# Reshaping a nanobody against a CdiI immunity protein

The target is a CdiI immunity protein domain-containing protein from Comamonadaceae, possibly just one domain of it.

Target sequence: MRFELIDHLTKVYFGQDADILFGETGAEIMASYRESSTPAELAALRAEIADYLGSHDDVEAAFARDFPRDYIPEDFGTSAKQFLDSVLAAVQ

Starting nanobody: EVQLQESGGGLVQAGGSLRLSCAASGSTFGIILMGWYRQAPGKQREVVAVIQNNGGTRYVDSVKGRFTISRDNAKNTVYLQMNSLKPEDTAVYYCNVIRSAGFGGDEWGKGTLVTVSS

Modelled complex:
């Protein structure tokens, strides 16, 4: 799967029970993600996001279709671009 | 493939205690979180308690102070100590693991019934 890491992130870390499982804010959730990830996995996620952003003319429509999220914390915004930028900032 | 086996359920009076166990066997690579969920009759399955690989724990508010999750890494076993049980804790309790990308999805146990009588 080309976007396996984005799919896993959105379905698991930003899924139905995200606030109990990983944290209430996007920053807390991404701290949990970093704690369970190797540097190579973090680099792979950054590369996947860059690939996704470069592969779609309408990122908002594509992301809403491909990777719906059950948990949308306020600190990461509501748009796909805001979310993906916030994830990138968290895994630098 | 990981296999999960729950035990320790039963019938207990309100105010009583039970200790649930979940033994994980098979392929245990890629586990990032282990936890307990419960499903009462007519309700959706809900998270109860989770424990991360680093030992960090989280609880749903309704069980804080009464339930304690712990793990024995040598035995690949997670426990749920349930104290001060209430009739509303009556449910089938399920063990679950969450794995990192590339190791498959969620894994669930078969469940163990806890009945708390008033």
């Amino acid at each position: 799967m080309r976007f396996e890491l984005i799919d896993h992130l959105t379905k698991v870390y930003f899924g139905q029970d995200a606030d109990i499982l990983f944290g209430e804010t996007g920053a807390e959730i991404m701290a949990s993600y970093r704690e369970s990830s190797t540097p190579a996995e973090l680099a792979a996620l950054r590369a996947e996001i860059a690939d996704y952003l470069g592969s779609h003319d309408d990122v908002e429509a594509a992301f809403a279709r491909d990777f719906p999220r059950d948990y949308i914390p306020e600190d990461f915004g509501t748009s796909a671009k805001q979310f993906l930028d916030s994830v990138l900032a968290a895994v630098q | 493939e990981v296999q999960l086996q729950e035990s320790g359920g039963g019938l207990v009076q309100a105010g009583g205690s039970l200790r649930l166990s979940c033994a994980a066997s098979g392929s245990t690579f890629g586990i990032i979180l282990m936890g307990w969920y419960r499903q009462a009759p007519g309700k959706q399955r809900e998270v109860v308690a989770v424990i991360q690989n680093n030992g960090g724990t989280r609880y749903v508010d309704s069980v804080k102070g009464r339930f304690t999750i712990s793990r024995d890494n040598a035995k690949n076993t997670v426990y749920l100590q349930m104290n001060s049980l209430k009739p509303e804790d009556t449910a089938v309790y399920y063990c679950n693991v969450i794995r990192s990308a590339g190791f498959g999805g969620d894994e669930w146990g078969k469940g163990t019934l806890v009945t708390v009588s008033s």

The target site combines hydrophobic residues (V12, Y13, I20, L21, F22) with polar ones such as E4, H8, E35 and S36. Numbering runs sequentially along each chain, without an antibody scheme. All structures and binding effects are computed rather than measured, so they may be mistaken.

Each mutant carries one nanobody replacement and is compared with the parent, the best design so far.

## I32→P

In CDR1, I32 rests against target Y13 and S36. What does proline do here?

Prediction: Proline is expected to hurt greatly. The mutant cannot be placed reliably on the target, perhaps because proline distorts the loop or removes needed packing.

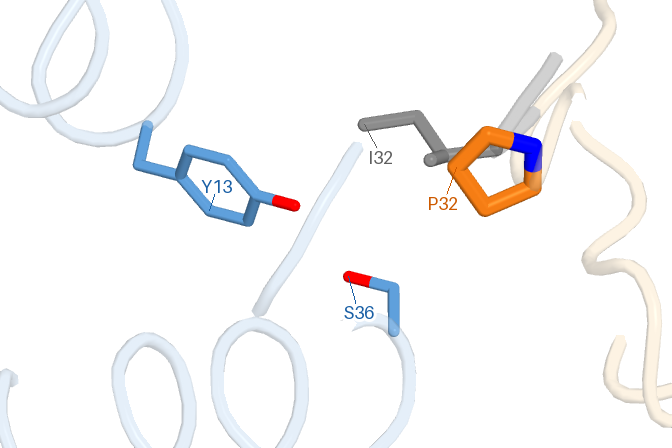
I32→P overlaid on the parent's pose, with the old side chain gray, the new one orange, and target Y13 and S36 blue. Here and below, any dashes link polar atoms that lie close in one sampled model; the discussion ignores those that don't recur across predictions.

## Q52→H

In CDR2, Q52 only grazes target L21, S32 and E35. How does histidine compare?

Prediction: Predicted affinity increases, and this mutant becomes the parent. H52 hydrogen-bonds to the target's L21 backbone and lies against F22, while binder R58 gains bonds to the backbone of target D19 and I20. A compact polar ring probably suits a spot offering both exposed backbone and aromatic surface.

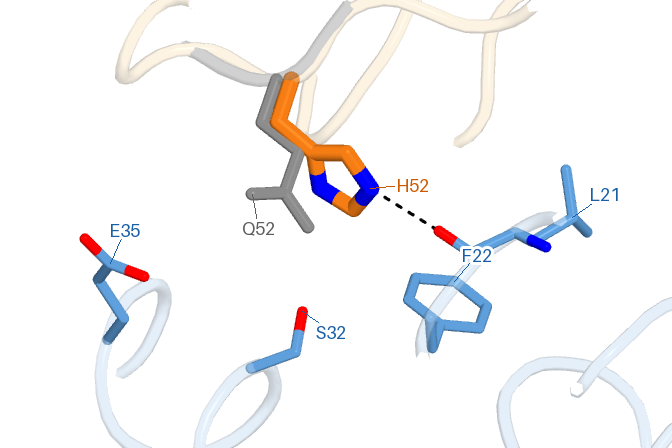
Q52→H with target L21, F22, S32 and E35.

## I32→Y

What if tyrosine takes the place of I32, against target Y13 and S36?

Prediction: Predicted affinity decreases sharply. Y32 merely brushes target E35, and the nanobody shifts. Some contacts form, but binder V47 leaves target I20 and binder I98 leaves target V12. The ring may be too large for isoleucine's space.

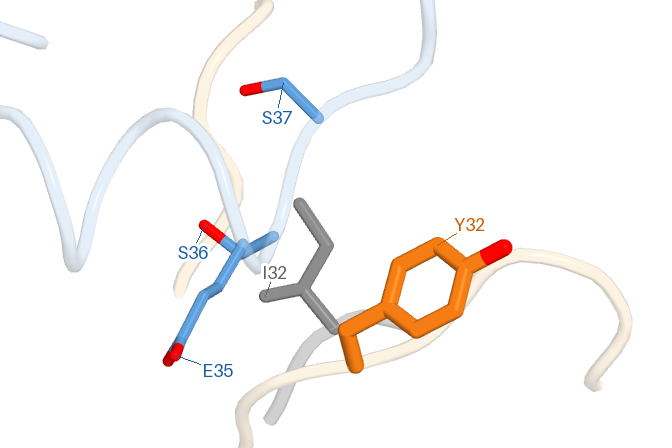
I32→Y with target E35, S36 and S37, the parent overlaid on the mutant's pose.

## H52→W

H52 bonds to the target's L21 backbone and contacts F22. How does tryptophan fare?

Prediction: It is expected to reduce affinity greatly. W52 touches both residues but lacks the hydrogen bond. Binder R58 and G102 also lose their bonds to target D19 and E4, respectively. Extra bulk seems a poor substitute for histidine's polar fit.

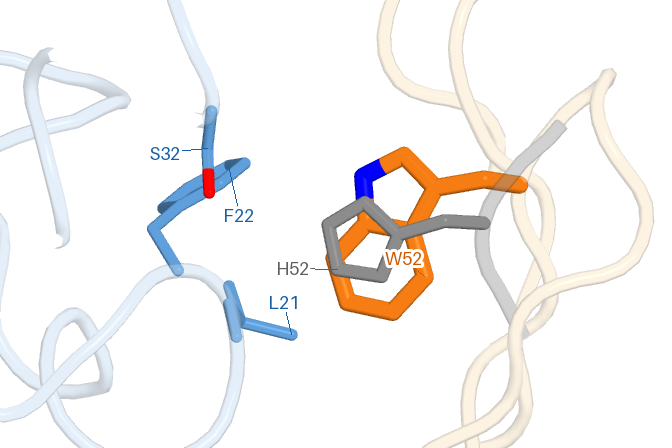
H52→W with target L21, F22 and S32.

## G56→R

G56, in CDR2, has no consistent contact with the target. What follows from an arginine here?

Prediction: Arginine is expected to enhance affinity and is carried forward alongside H52. It hydrogen-bonds to target S32 and forms a salt bridge with E35, so the likely benefit is a positive charge reaching an acidic partner.

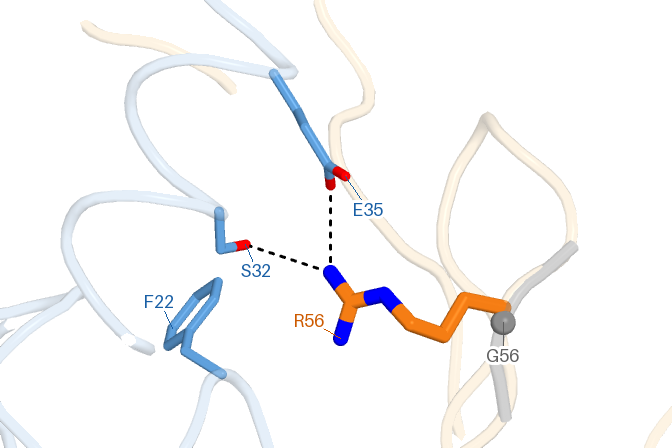
G56→R with target F22, S32 and E35.

## S100→N

In CDR3, S100 lightly touches target H8. Does asparagine make a difference?

Prediction: Predicted affinity holds about level, and the parent stays. N100 only skims target H8 and S36, apparently adding no firm interaction.

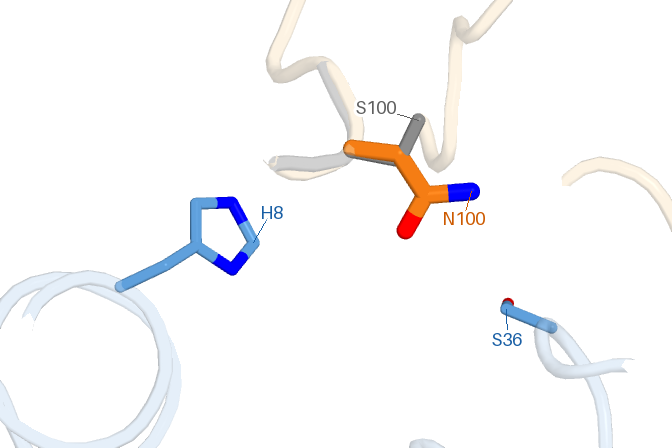
S100→N with target H8 and S36.

## A101→K

A101, also in CDR3, sits against target H8 and hydrogen-bonds to it through its own backbone. What does lysine do?

Prediction: Lysine is expected to hurt. It contacts target L5, H8 and Y33 and bonds to S37 and the S36 backbone, but binder G102 loses its backbone bond to target E4. Accommodating the long side chain may displace the loop.

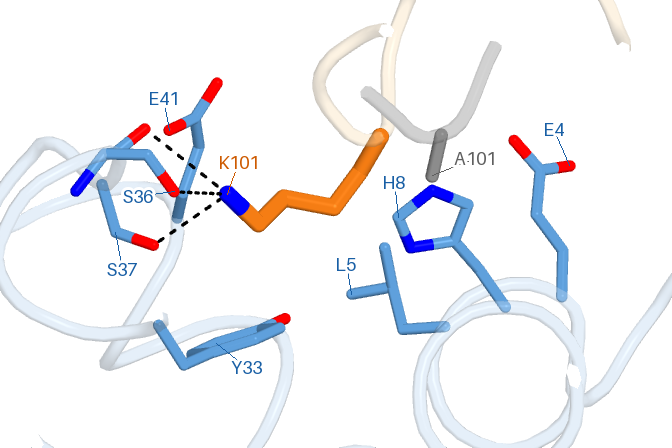
A101→K with target E4, L5, H8, Y33, S36 and S37.

## A101→Y

Suppose A101, beside target H8, becomes tyrosine instead. What happens?

Prediction: Predicted affinity decreases. Y101 keeps the H8 contacts, meets target E4 and L5, and hydrogen-bonds to E4. However, binder G102 loses its own bond to E4, and binder R56 its bond to target S32. Again, bulk may unsettle the loop.

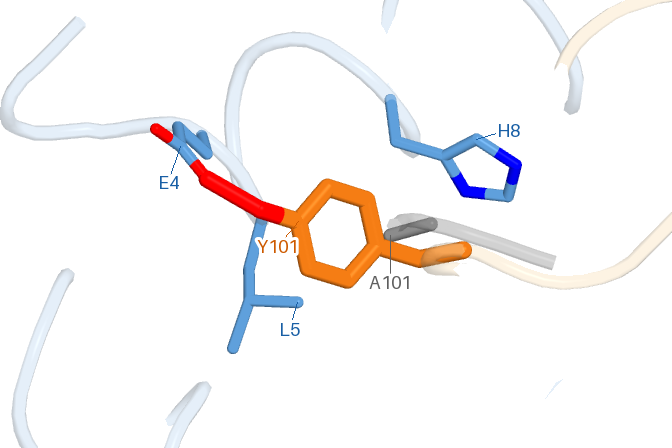
A101→Y with target E4, L5 and H8.

## I32→W

I32 contacts target Y13 and S36. What is the effect of tryptophan, another hydrophobic residue?

Prediction: It is expected to reduce affinity severely. No dependable bound arrangement emerges, so contacts cannot explain the result, though crowding would fit the tyrosine mutant too.

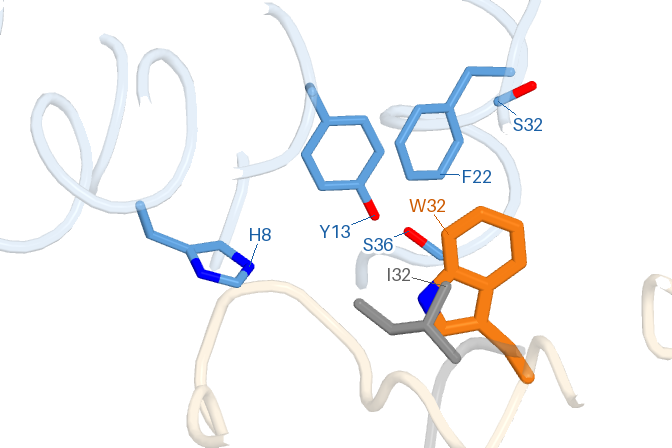
I32→W with target H8, Y13, F22, S32 and S36.

## Y59→K

Y59, in CDR2, makes glancing contact with target I20. How does lysine compare?

Prediction: Little change in affinity is expected, and the parent is kept. K59 is just as peripheral. Binder R56 loses its bond to target S32, suggesting that this bond is dispensable.

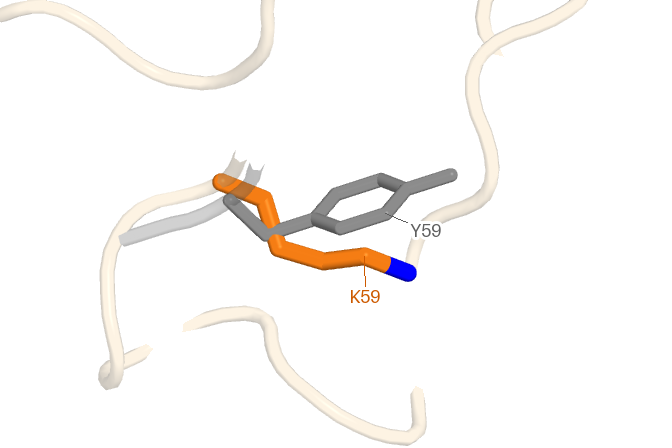
Y59→K, with no target residue near enough to draw.

## S100→G

S100 brushes target H8. What if its side chain is removed?

Prediction: Predicted affinity is essentially unchanged, so serine stays. G100 still grazes H8, and binder V60 gains contact with target I20. The serine hydroxyl apparently contributes little.

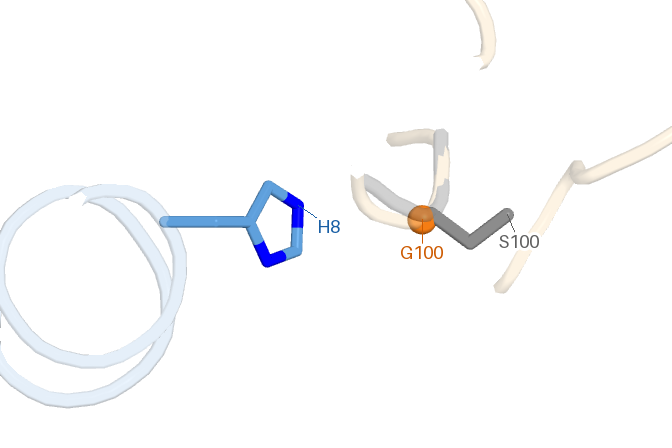
S100→G with target H8.

## S100→Y

What does tyrosine make of S100's place at the edge of target H8?

Prediction: This replacement is expected to hurt. Y100 only skims target H8, S36 and E41. Binder I98 gains packing against target L21 and F22, while binder A101 loses its backbone bond to H8. The ring may disturb the loop without finding a firm partner.

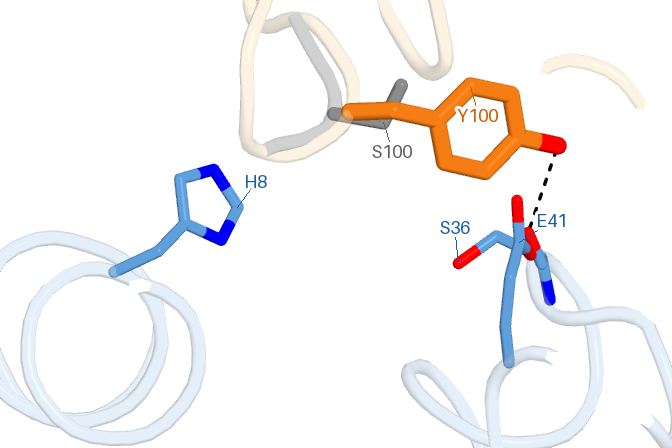
S100→Y with target H8, S36 and E41.

## Y59→F

Y59 scarcely reaches target I20. Does removing its hydroxyl matter?

Prediction: The replacement is expected to be neutral and is not kept. F59 remains marginal, and a new contact between binder V60 and target I20 brings no evident benefit.

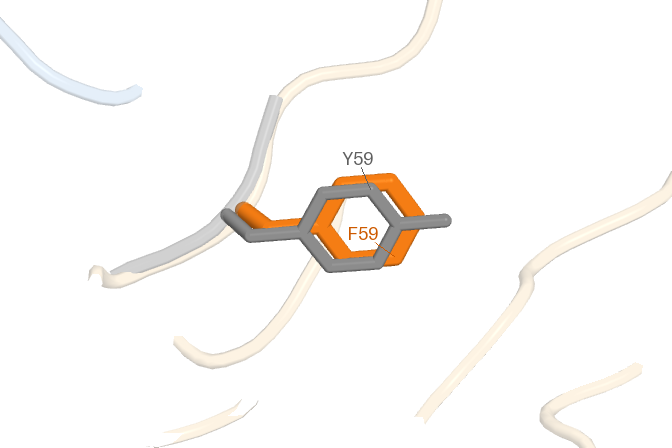
Y59→F, with no target residue within drawing distance.

## S100→K

S100 has just its faint contact with target H8. How does lysine fare?

Prediction: Lysine is expected to help, and it joins H52 and R56 in the parent. K100 lies along target E41, forms a salt bridge with it and bonds to the S36 backbone. Binder V60 and A101 gain contacts with target I20 and E4, respectively. Reach combined with positive charge probably supplies what asparagine, glycine and tyrosine lack.

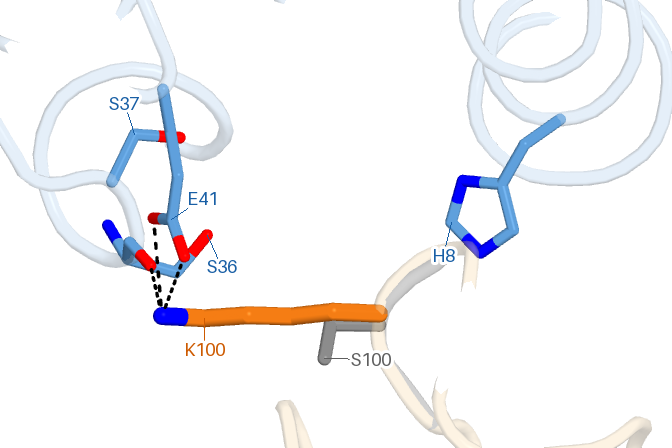
S100→K with target H8, S36, S37 and E41.

## A101→M

A101 now rests against target E4 and H8. What does methionine do?

Prediction: Predicted affinity decreases. M101 contacts target L5 and H8, but binder K100 and G102 lose their bonds to target S36 and E4, respectively. Losing the G102 bond is common to all three large replacements here, which suggests limited room.

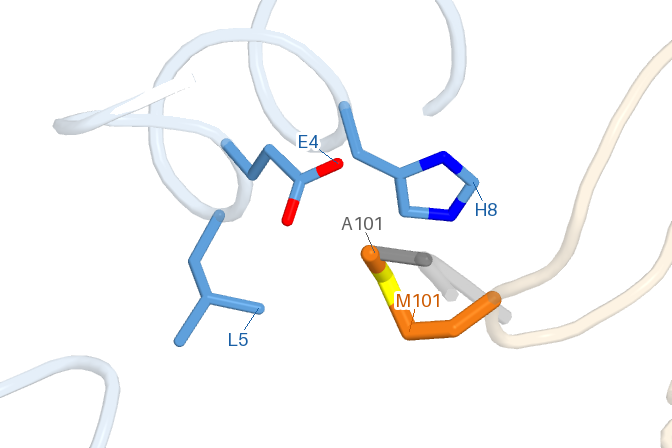
A101→M with target E4, L5 and H8.

## A101→P

What if proline takes over A101's position against target E4 and H8?

Prediction: Affinity is expected to stay about the same, and alanine remains. P101 keeps both contacts and adds target L5. It seems compact enough to leave binder G102's bond intact.

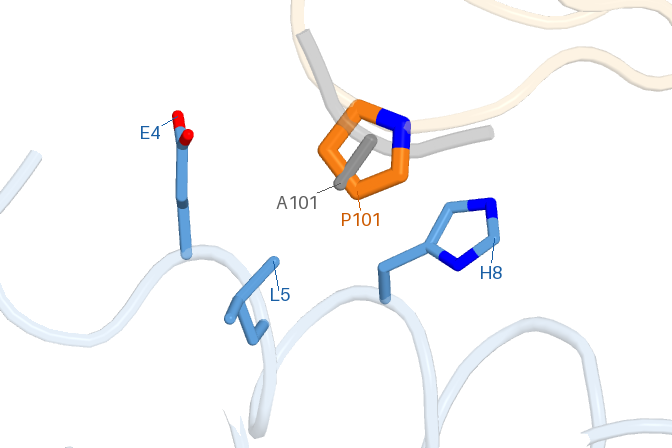
A101→P with target E4, L5 and H8.

## G105→D

G105, in CDR3, makes no lasting target contact. What does a negative charge do here?

Prediction: Predicted affinity hardly moves, and the parent stands. D105 also lacks a steady partner, which probably explains the tolerance.

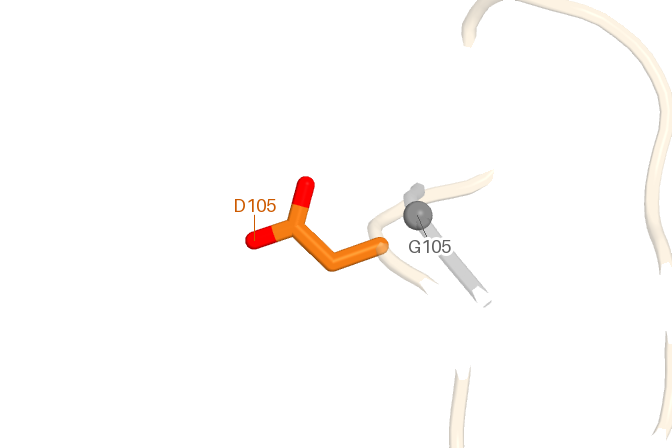
G105→D, with no target residue close enough to show.

## R58→N

In CDR2, R58 bonds to the backbone of target D19 and I20 and leans against I20 and F22. How does asparagine compare?

Prediction: No clear change in affinity is expected, so arginine stays. N58 retains only the I20 backbone bond, and binder V60 loses contact with I20. The retained bond may suffice, though the contacts do not settle why the losses cost so little.

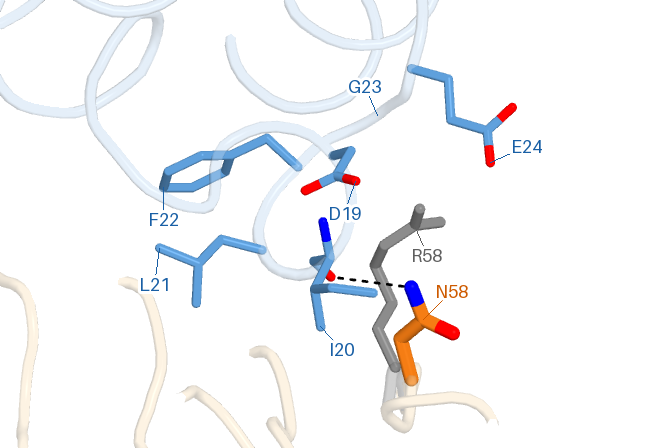
R58→N with target D19, I20, L21, F22, G23 and E24.

## Q52→H/G56→R/S100→K

The best design carries these three replacements, and its predicted affinity increases greatly over the start, with a confidently modelled interface.

Final nanobody: EVQLQESGGGLVQAGGSLRLSCAASGSTFGIILMGWYRQAPGKQREVVAVIHNNGRTRYVDSVKGRFTISRDNAKNTVYLQMNSLKPEDTAVYYCNVIRKAGFGGDEWGKGTLVTVSS

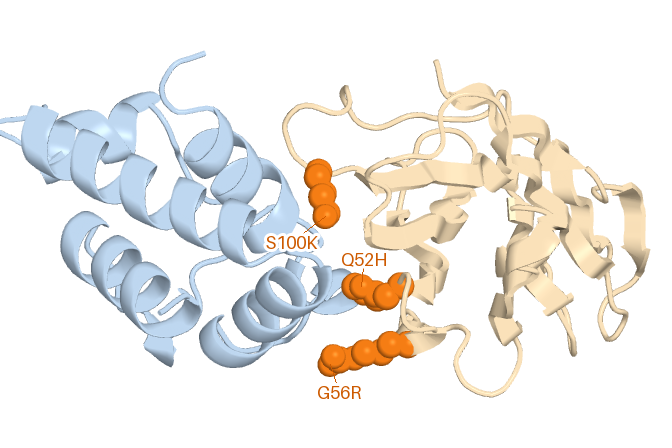
The final complex, with the target pale blue, the nanobody pale orange and the Q52→H/G56→R/S100→K side chains as orange spheres.

## What this target wants

The predictions favor a hydrophobic center with well-placed polar partners. Binder L33, V47, V50, V60 and I98 cover target V12, I20, L21 and F22, although no mutant tests them. Position 32 favors isoleucine against target Y13, and position 52 favors histidine bonded to the target's L21 backbone. Long, positive side chains at 56 and 100 are expected to help by reaching target E35 and E41. Position 101 favors a compact residue that preserves binder G102's bond to target E4.

The predictions argue against proline or large aromatics at 32, tryptophan at 52, tyrosine at 100, and large side chains at 101, even those that add contacts. Positions 58, 59 and 105 tolerate the replacements tried, with no predicted gain.